The target is a toxin from Gammaproteobacteria, or possibly one domain of it.

Target sequence: MYKLSNKAAEDFGGIYEYTFLNFGEQQADRYVEEMEASLNTLSGSPMIGRECSEIGPGIRRHDHHKHAFFYRIREQDIFILRILHQQMDPLLHLM

Starting minibinder sequence: MSDEDLTMEELLERLRAVNPELYETMRRIYERIKSGEPGPAGAEILHEGVALKIISILKEHRRRARQ

In silico complex, binder last:
Amino acid sequence: MYKLSNKAAEDFGGIYEYTFLNFGEQQADRYVEEMEASLNTLSGSPMIGRECSEIGPGIRRHDHHKHAFFYRIREQDIFILRILHQQMDPLLHLM
Amino acid sequence: MSDEDLTMEELLERLRAVNPELYETMRRIYERIKSGEPGPAGAEILHEGVALKIISILKEHRRRARQ
């Protein structure tokens, strides 16, 4: 199972808004389904993300199309810290 | 009353007062969430994400008004 931080949930909403405005309603719905499927895959196999110690201890990264999930593995779940566009510098945008 | 206690409808009403163009976009997105078009799990995540985004915008607007 996975849990989104408040910032990651806000990131998710902003991605939908951007896709909705620029690519239309159907594309936005499809991308949300793909992101949700990726989150479920990640929660089932949390080690598939690469370690990103340069960003912080225990932080991992998993990419899906144009976006990256930044997360930590916890005892009972994975905790999604941010969902950032691949062009964004994660050091500038992480809490 | 804190923004986190507001319904989505109340948040949208507040957003309309400060940014009508963004309000129209968020209202359309909310209508799709309510219709179930993104699917049930996607709609739940998106409902929370949209609400948090509106809250963030309202907080930033109040911060700027104090400056």
């Amino acid at each position: 199972m996975y849990k989104l931080s408040n910032k990651a949930a806000e990131d998710f909403g902003g991605i939908y808004e951007y896709t909705f405005l620029n690519f239309g309603e159907q594309q936005a719905d499809r991308y949300v389904e793909e992101m949700e499927a990726s989150l479920n895959t990640l929660s089932g196999s949390p080690m598939i993300g690469r370690e990103c110690s340069e960003i912080g201890p225990g932080i991992r990264r998993h990419d899906h199309h144009k976006h990256a999930f930044f997360y930590r593995i916890r005892e009972q779940d994975i905790f999604i810290l941010r969902i950032l566009h691949q062009q964004m510098d994660p050091l500038l945008h992480l809490m | 009353m804190s923004d986190e206690d507001l319904t989505m409808e109340e948040l949208l009403e507040r957003l309309r007062a400060v940014n009508p163009e963004l309000y129209e976009t968020m209202r359309r997105i909310y209508e799709r969430i309510k219709s179930g078009e993104p699917g049930p799990a996607g709609a739940e995540i998106l409902h929370e994400g949209v609400a948090l985004k509106i809250i963030s915008i309202l907080k930033e607007h109040r911060r700027r008004a104090r400056q």

All structures and effects on binding described here are a model's predictions, presumably reasonable but not measured.

Trial 1. Is predicted binding to the target preserved, improved, or reduced following the binder mutations L22->A + L52->R?

Result: Greatly reduced. In the starting design, L22 on helix 2 only grazes target E17, while L52 on helix 3 rests against target N6. The variant cannot be placed reliably on the target. Lost hydrophobic packing at either position could be responsible, as could the new charge.

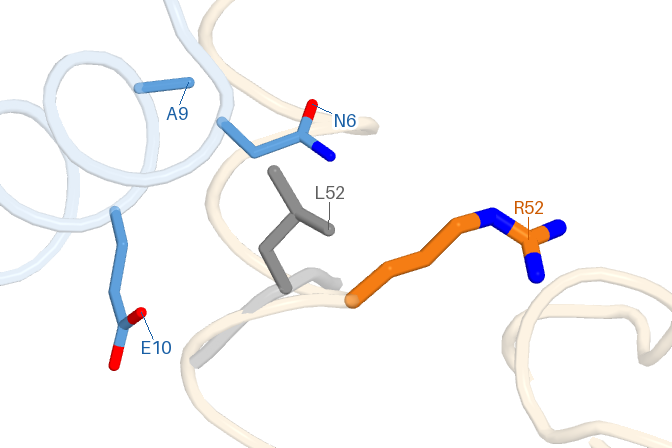
L52->R overlaid on the earlier pose, with the old side chain gray, the new one orange, and target N6, A9 and E10 blue. Each close-up shows one of several predicted models, with close polar atoms joined by dashes; the discussion ignores those that don't recur across predictions.

Trial 2. Rate L46->M for predicted binding: helps, hurts, or neutral?

Result: Hurts badly. Binder L46, on helix 3, lies against the aromatic rings of target F12 and Y16. With methionine, no convincing complex forms. Methionine is also hydrophobic, so this patch probably depends on leucine's branched, less flexible shape.

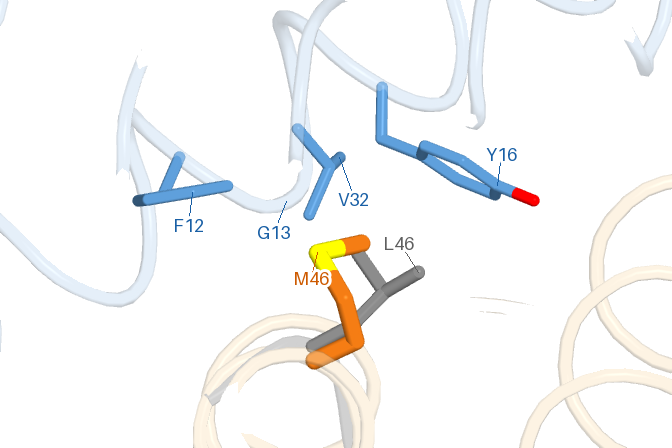
L46->M beside target F12, G13, Y16 and V32.

Trial 3. True or false: R32->A is predicted to make the design a weaker binder.

Result: True, it becomes weaker in the model. Binder R32, on helix 2, lies along target F20 and E25 and forms salt bridges with E25 and D29. Alanine has neither the reach nor the charge to do this, which likely explains why the variant's placement is uncertain.

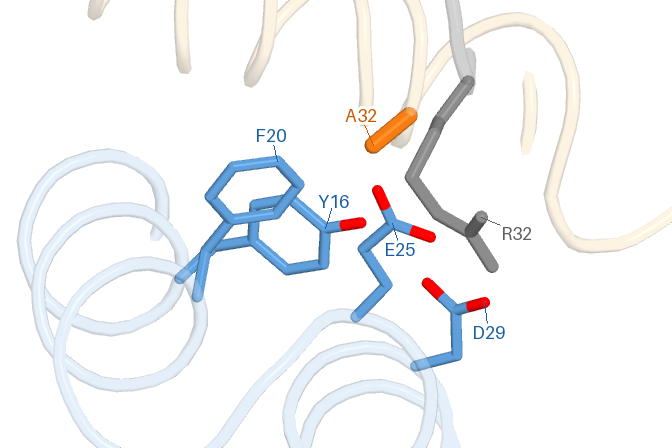
R32->A overlaid on the earlier pose, near target Y16, F20, E25 and D29.

Trial 4. Is predicted binding enhanced by the R32->Y variant?

Result: No, sharply diminished. Tyrosine could in principle meet the ring of target F20, but it cannot replace arginine's salt bridges to target E25 and D29. No dependable binding mode emerges, suggesting that bulk alone is insufficient here.

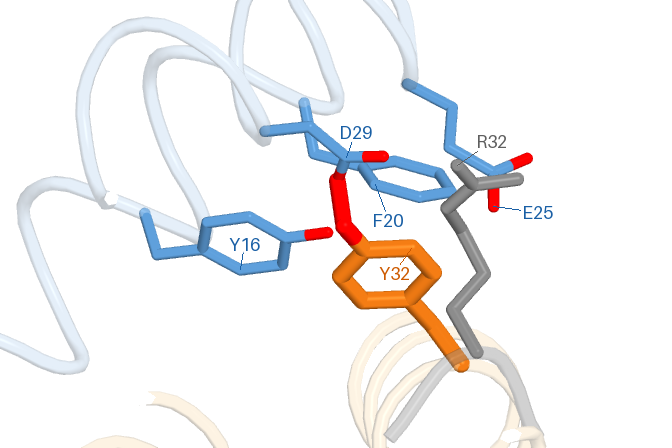
R32->Y beside target Y16, F20, E25 and D29.

Trial 5. Is modelled binding preserved, improved, or reduced following E37->D?

Result: Reduced. Binder E37 sits in the loop between helices 2 and 3, close to the like charge of target D29. Aspartate keeps that negative charge on a shorter side chain. The variant has no trustworthy placement, so contacts cannot show why shortening hurts.

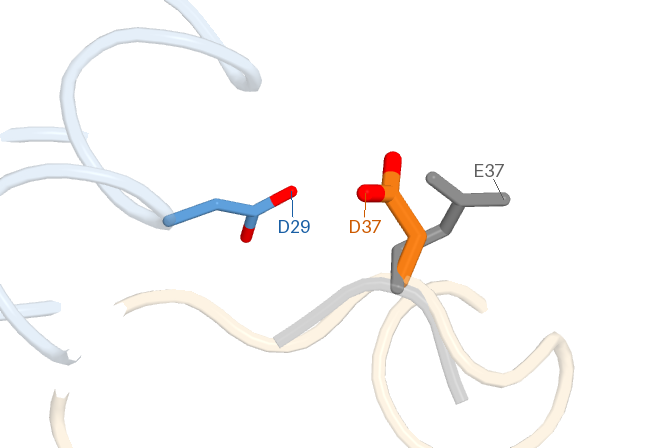
E37->D overlaid on the earlier pose, near target D29.

Trial 6. Rate the expected effect of T25->H + R32->K on binding: helps, hurts, or neutral?

Result: Hurts. Binder T25, on helix 2, touches target L21, and R32 pairs with target E25 and D29. With both replaced, the docking becomes uncertain. Histidine may crowd target L21, or lysine may be a poor substitute for arginine's broad, flat tip; this trial cannot separate the two.

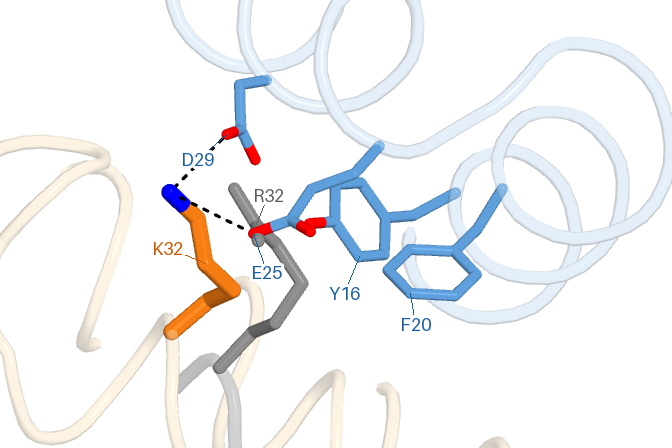
R32->K beside target Y16, F20, E25 and D29.

Trial 7. True or false: R32->N + A41->H weakens predicted binding.

Result: True, it is expected to weaken. Short, neutral asparagine cannot keep the salt bridges to target E25 and D29, and histidine adds bulk where binder A41, on helix 3, meets target E36. No clear pose results. The other substitutions at binder position 32 make asparagine a suspect, though histidine may contribute.

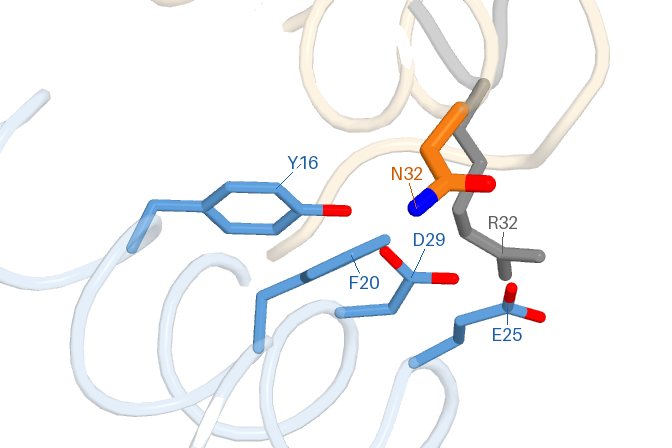
R32->N overlaid on the earlier pose, near target Y16, F20, E25 and D29.

Trial 8. Is computed binding enhanced by the A41->E + S56->A variant?

Result: No, diminished. Glutamate brings a negative charge to a position facing target E36, while binder S56, farther along helix 3, only brushes target E10 to begin with. Repulsion is a plausible cause, but the complex is poorly defined and neither mutation is tested alone.

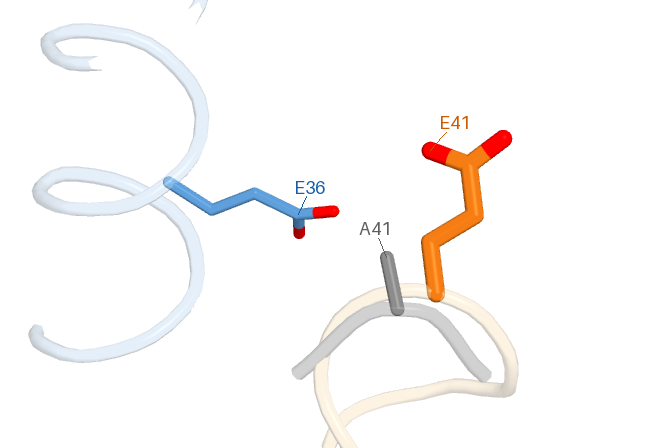
A41->E overlaid on the earlier pose, near target E36.

Trial 9. Is predicted binding preserved, improved, or reduced following L46->W?

Result: Greatly reduced. Leucine's fit against target F12 and Y16 gives way to an unreliable docking. Tryptophan is probably too large for the space. Together with the methionine variant, this suggests that the site selects for shape as well as hydrophobicity. The starting design is still the running best.

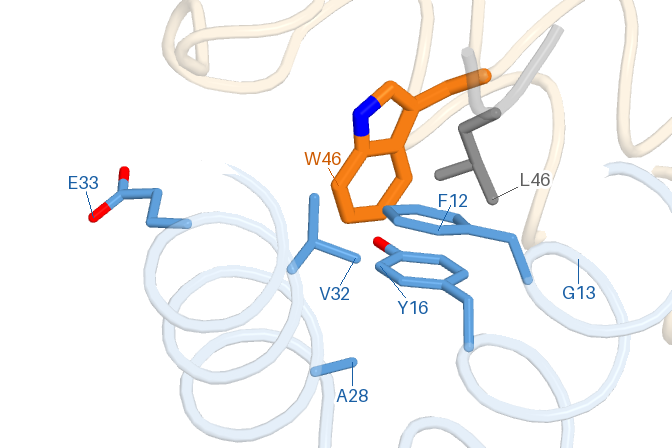
L46->W overlaid on the earlier pose, among target residues including F12, Y16, V32 and E33.

Trial 10. Rate A41->R for predicted binding: helps, hurts, or neutral?

Result: Helps greatly. Alanine simply touches target E36; arginine keeps that contact and reaches target Y2 with a hydrogen bond. Its positive charge presumably suits the acidic surroundings too. Elsewhere, binder R32 and P38 settle against target D29 and binder L52 against target E10, although binder R28 loses its salt bridge to target E25. This variant becomes the running best.

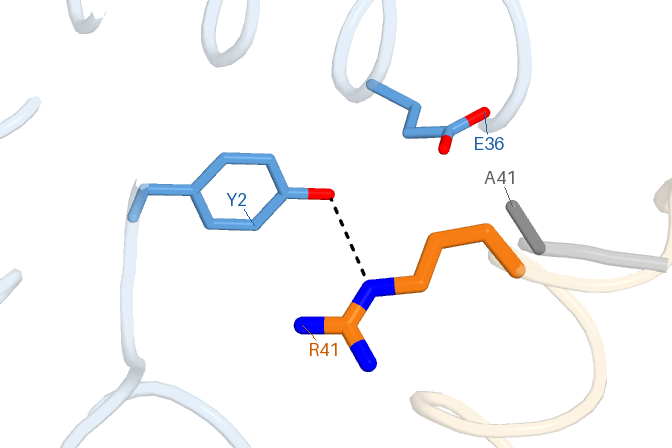
A41->R beside target Y2 and E36.

Trial 11. True or false: adding E37->D + L52->M to the running best gives a weaker predicted binder.

Result: True, it is modelled as weaker. Binder D37 scarcely reaches target D29, while M52 keeps leucine's contacts with target N6 and E10 and adds A9. Binder K53 now touches target G14, and binder S56 hydrogen-bonds to target E10. However, packing is lost between binder R32 and target D29, and between binder L46 and target V32. These losses may outweigh the gains, and E37->D is also unfavorable alone in trial 5.

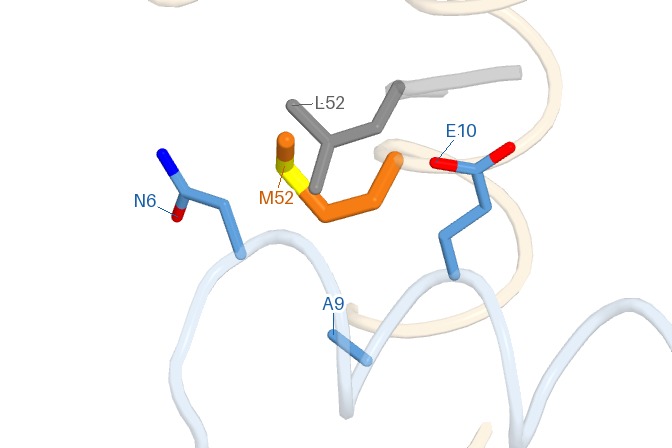
L52->M beside target N6, A9 and E10.

Trial 12. Is predicted binding enhanced by the I29->W variant?

Result: No, severely diminished. Binder I29, on helix 2, nestles among target Y16, E17 and F20. With tryptophan, the model finds no convincing arrangement, probably because the large ring system cannot fit where the helices meet.

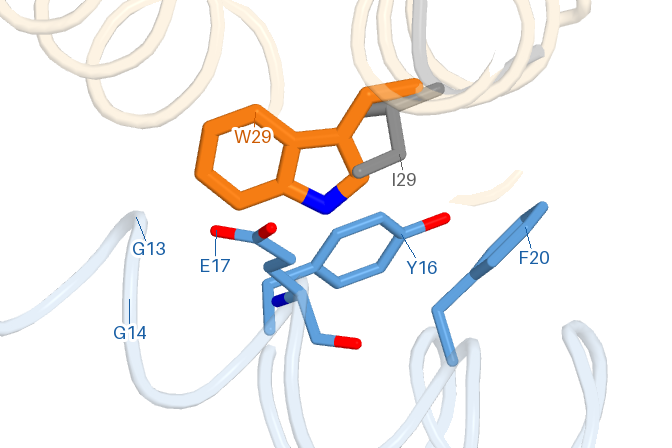
I29->W overlaid on the earlier pose, near target G13, G14, Y16, E17 and F20.

Trial 13. Is modelled binding preserved, improved, or reduced following R28->Q?

Result: Preserved. At this helix 2 position, glutamine leans on target F20 as arginine does. The salt bridge to target E25 is already absent in the running best, which may be why the charge is dispensable. Binder R32 loses contact with target F20 at little apparent cost. The mutation is not carried forward.

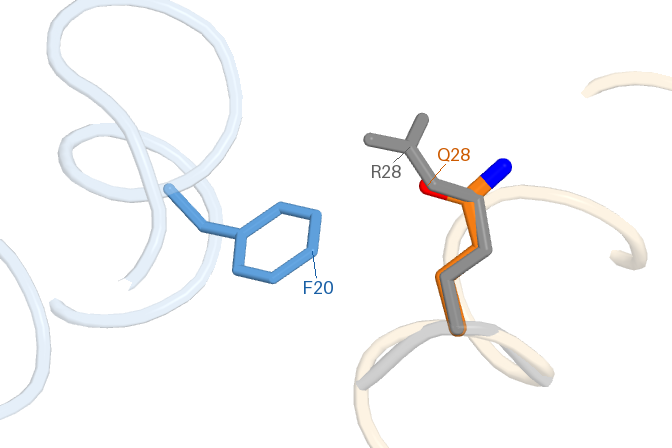
R28->Q beside target F20.

Trial 14. Rate the expected effect of I29->V on binding: helps, hurts, or neutral?

Result: Hurts. Valine, one carbon smaller, still meets target Y16 and F20 but no longer reaches E17, and binder R32 loses its packing against target D29. With tryptophan also unfavorable, the site appears to prefer something close to isoleucine's size.

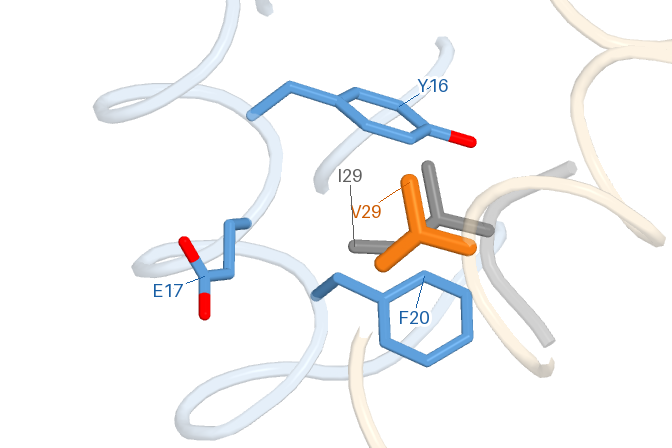
I29->V beside target Y16, E17 and F20.

Trial 15. True or false: L52->V is predicted to weaken binding.

Result: True, computed binding is weaker. Valine touches target N6 and E10, as leucine does. Binder T25 gains contact with target E17, while binder R32 slips off target F20. These shifts do not clearly explain the outcome; valine's lower tendency to form helices may play a part.

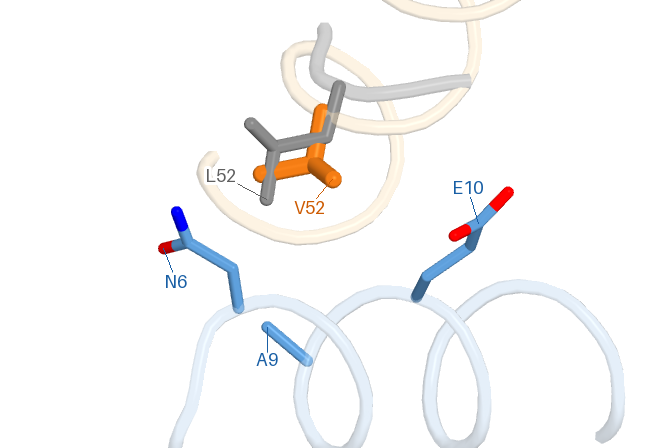
L52->V beside target N6, A9 and E10.

Trial 16. Is predicted binding enhanced by the E37->H + G49->W variant?

Result: Yes, enhanced. Histidine removes the like charge near target D29, rests against that residue and hydrogen-bonds to target E33. On helix 3, binder G49 hardly reaches target A9 and E10, whereas tryptophan covers target G13 and E17. A glycine on the target's helix plausibly leaves a hollow for the ring.

Binder P38 also gains contact with target V32 and E33, and binder R41 bonds to the backbone of target Y2. Packing is lost from binder M26 to target E17, and from binder R32 to target F20 and D29. Neither mutation can be credited alone, and both join R41 in the running best.

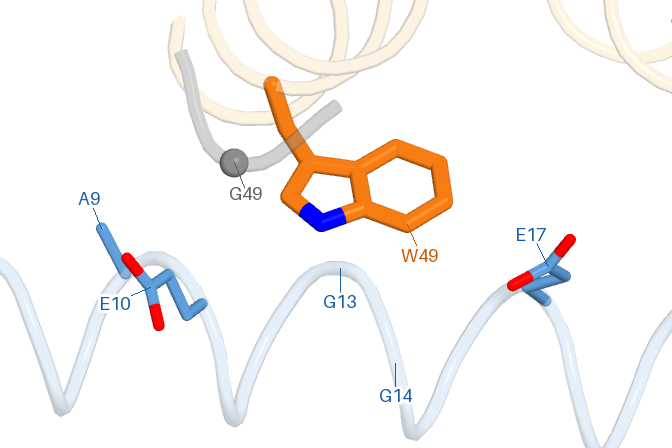
G49->W beside target A9, E10, G13, G14 and E17.

Trial 17. Is computed binding preserved, improved, or reduced following G42->V?

Result: Improved. Binder G42, on helix 3, offers only a backbone hydrogen bond to target E36. Valine instead fits against target F12, V32, E33 and E36, probably filling a partly hydrophobic gap. Binder R32 regains its packing with target F20 and D29, and the backbone of binder G39 bonds to target E33. In exchange, binder H37 and P38 ease away from target D29 and V32 respectively, and binder R41 loses its bond to the backbone of target Y2. The running best now includes V42.

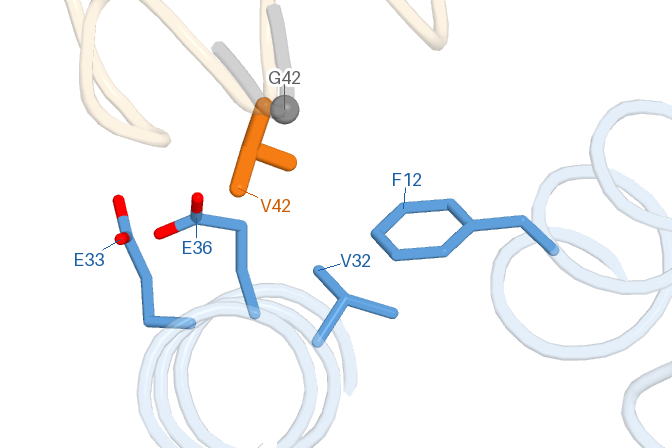
G42->V beside target F12, V32, E33 and E36.

Trial 18. Rate H37->D + I45->V for predicted binding: helps, hurts, or neutral?

Result: Hurts badly. Aspartate puts a negative charge back near target D29, which histidine only skims. On helix 3, valine keeps isoleucine's contacts with target L4 and F12, but offers less hydrophobic surface. Binder R41 loses its hydrogen bond to target Y2, although binder M26 regains target E17 and binder R28 again pairs with target E25. Repulsion and looser packing may both contribute.

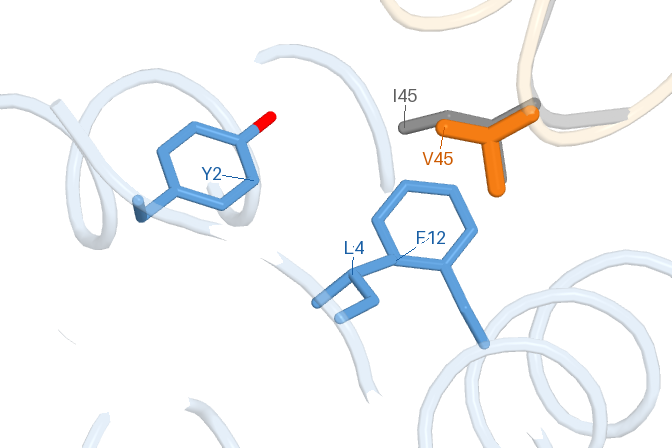
I45->V beside target Y2, L4 and F12.

Trial 19. True or false: R32->K makes the running best a weaker predicted binder.

Result: True, it is modelled as much weaker. Lysine keeps the salt bridges to target E25 and D29 but loses arginine's contact with F20. Binder I29 also parts from target E17, and binder G39 and V42 from target E33. Losing the target F20 contact costs little in trial 13, so the wider loosening may matter more. Positive charge alone appears insufficient, and R32 stays.

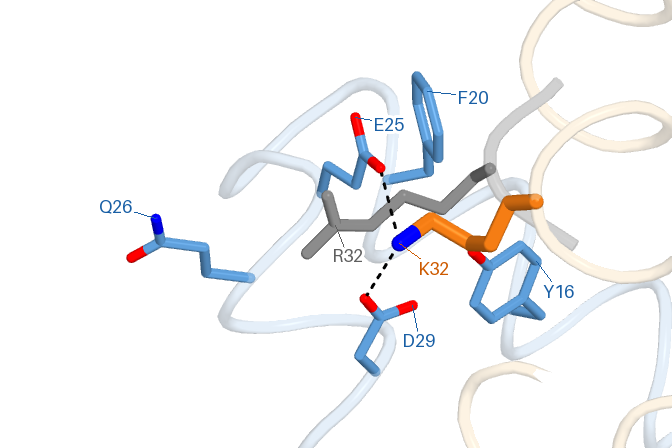
R32->K beside target Y16, F20, E25, Q26 and D29.

The best design overall comes from trial 17 and carries E37->H + A41->R + G42->V + G49->W. It is predicted to bind far better than the starting design, with a confidently modelled interface.

Final sequence: MSDEDLTMEELLERLRAVNPELYETMRRIYERIKSGHPGPRVAEILHEWVALKIISILKEHRRRARQ

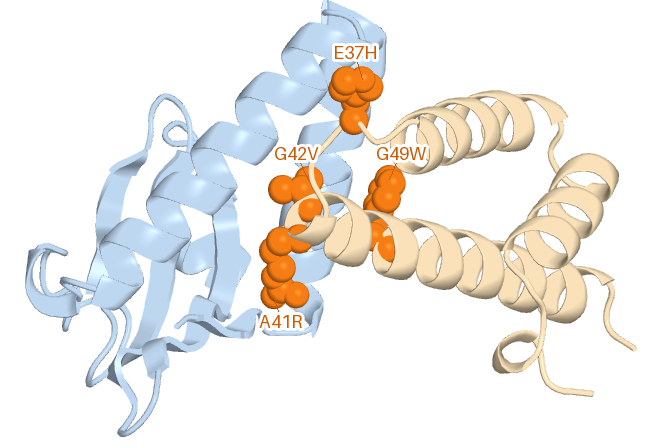
The whole final complex, with the target pale blue, the binder pale orange, and side chains that differ from the start shown as orange spheres.

Against this target, the predictions favor closely fitted hydrophobic side chains over target F12, Y16 and F20, with positive charges facing the surrounding acids. On the binder, that means isoleucine at 29, leucine at 46 and valine at 42, with I45 against target L4 and F12. Leucine is preferred to valine at binder position 52. Tryptophan at 49, lying over target G13, is favored together with histidine at 37.

Around this core, the predictions favor arginine at binder position 32, spanning target F20, E25 and D29, and arginine at 41, reaching target Y2 and E36. Binder K53 pairs with target E17, though it is never varied, and binder position 28 tolerates glutamine. The changes to avoid in the binder are replacing R32, even with lysine, putting tryptophan at 29 or 46, shrinking I29, and swapping L46 for methionine. Acidic side chains at binder positions 37 and 41, facing target D29 and E36, also look unfavorable, although much of that evidence comes from paired mutations.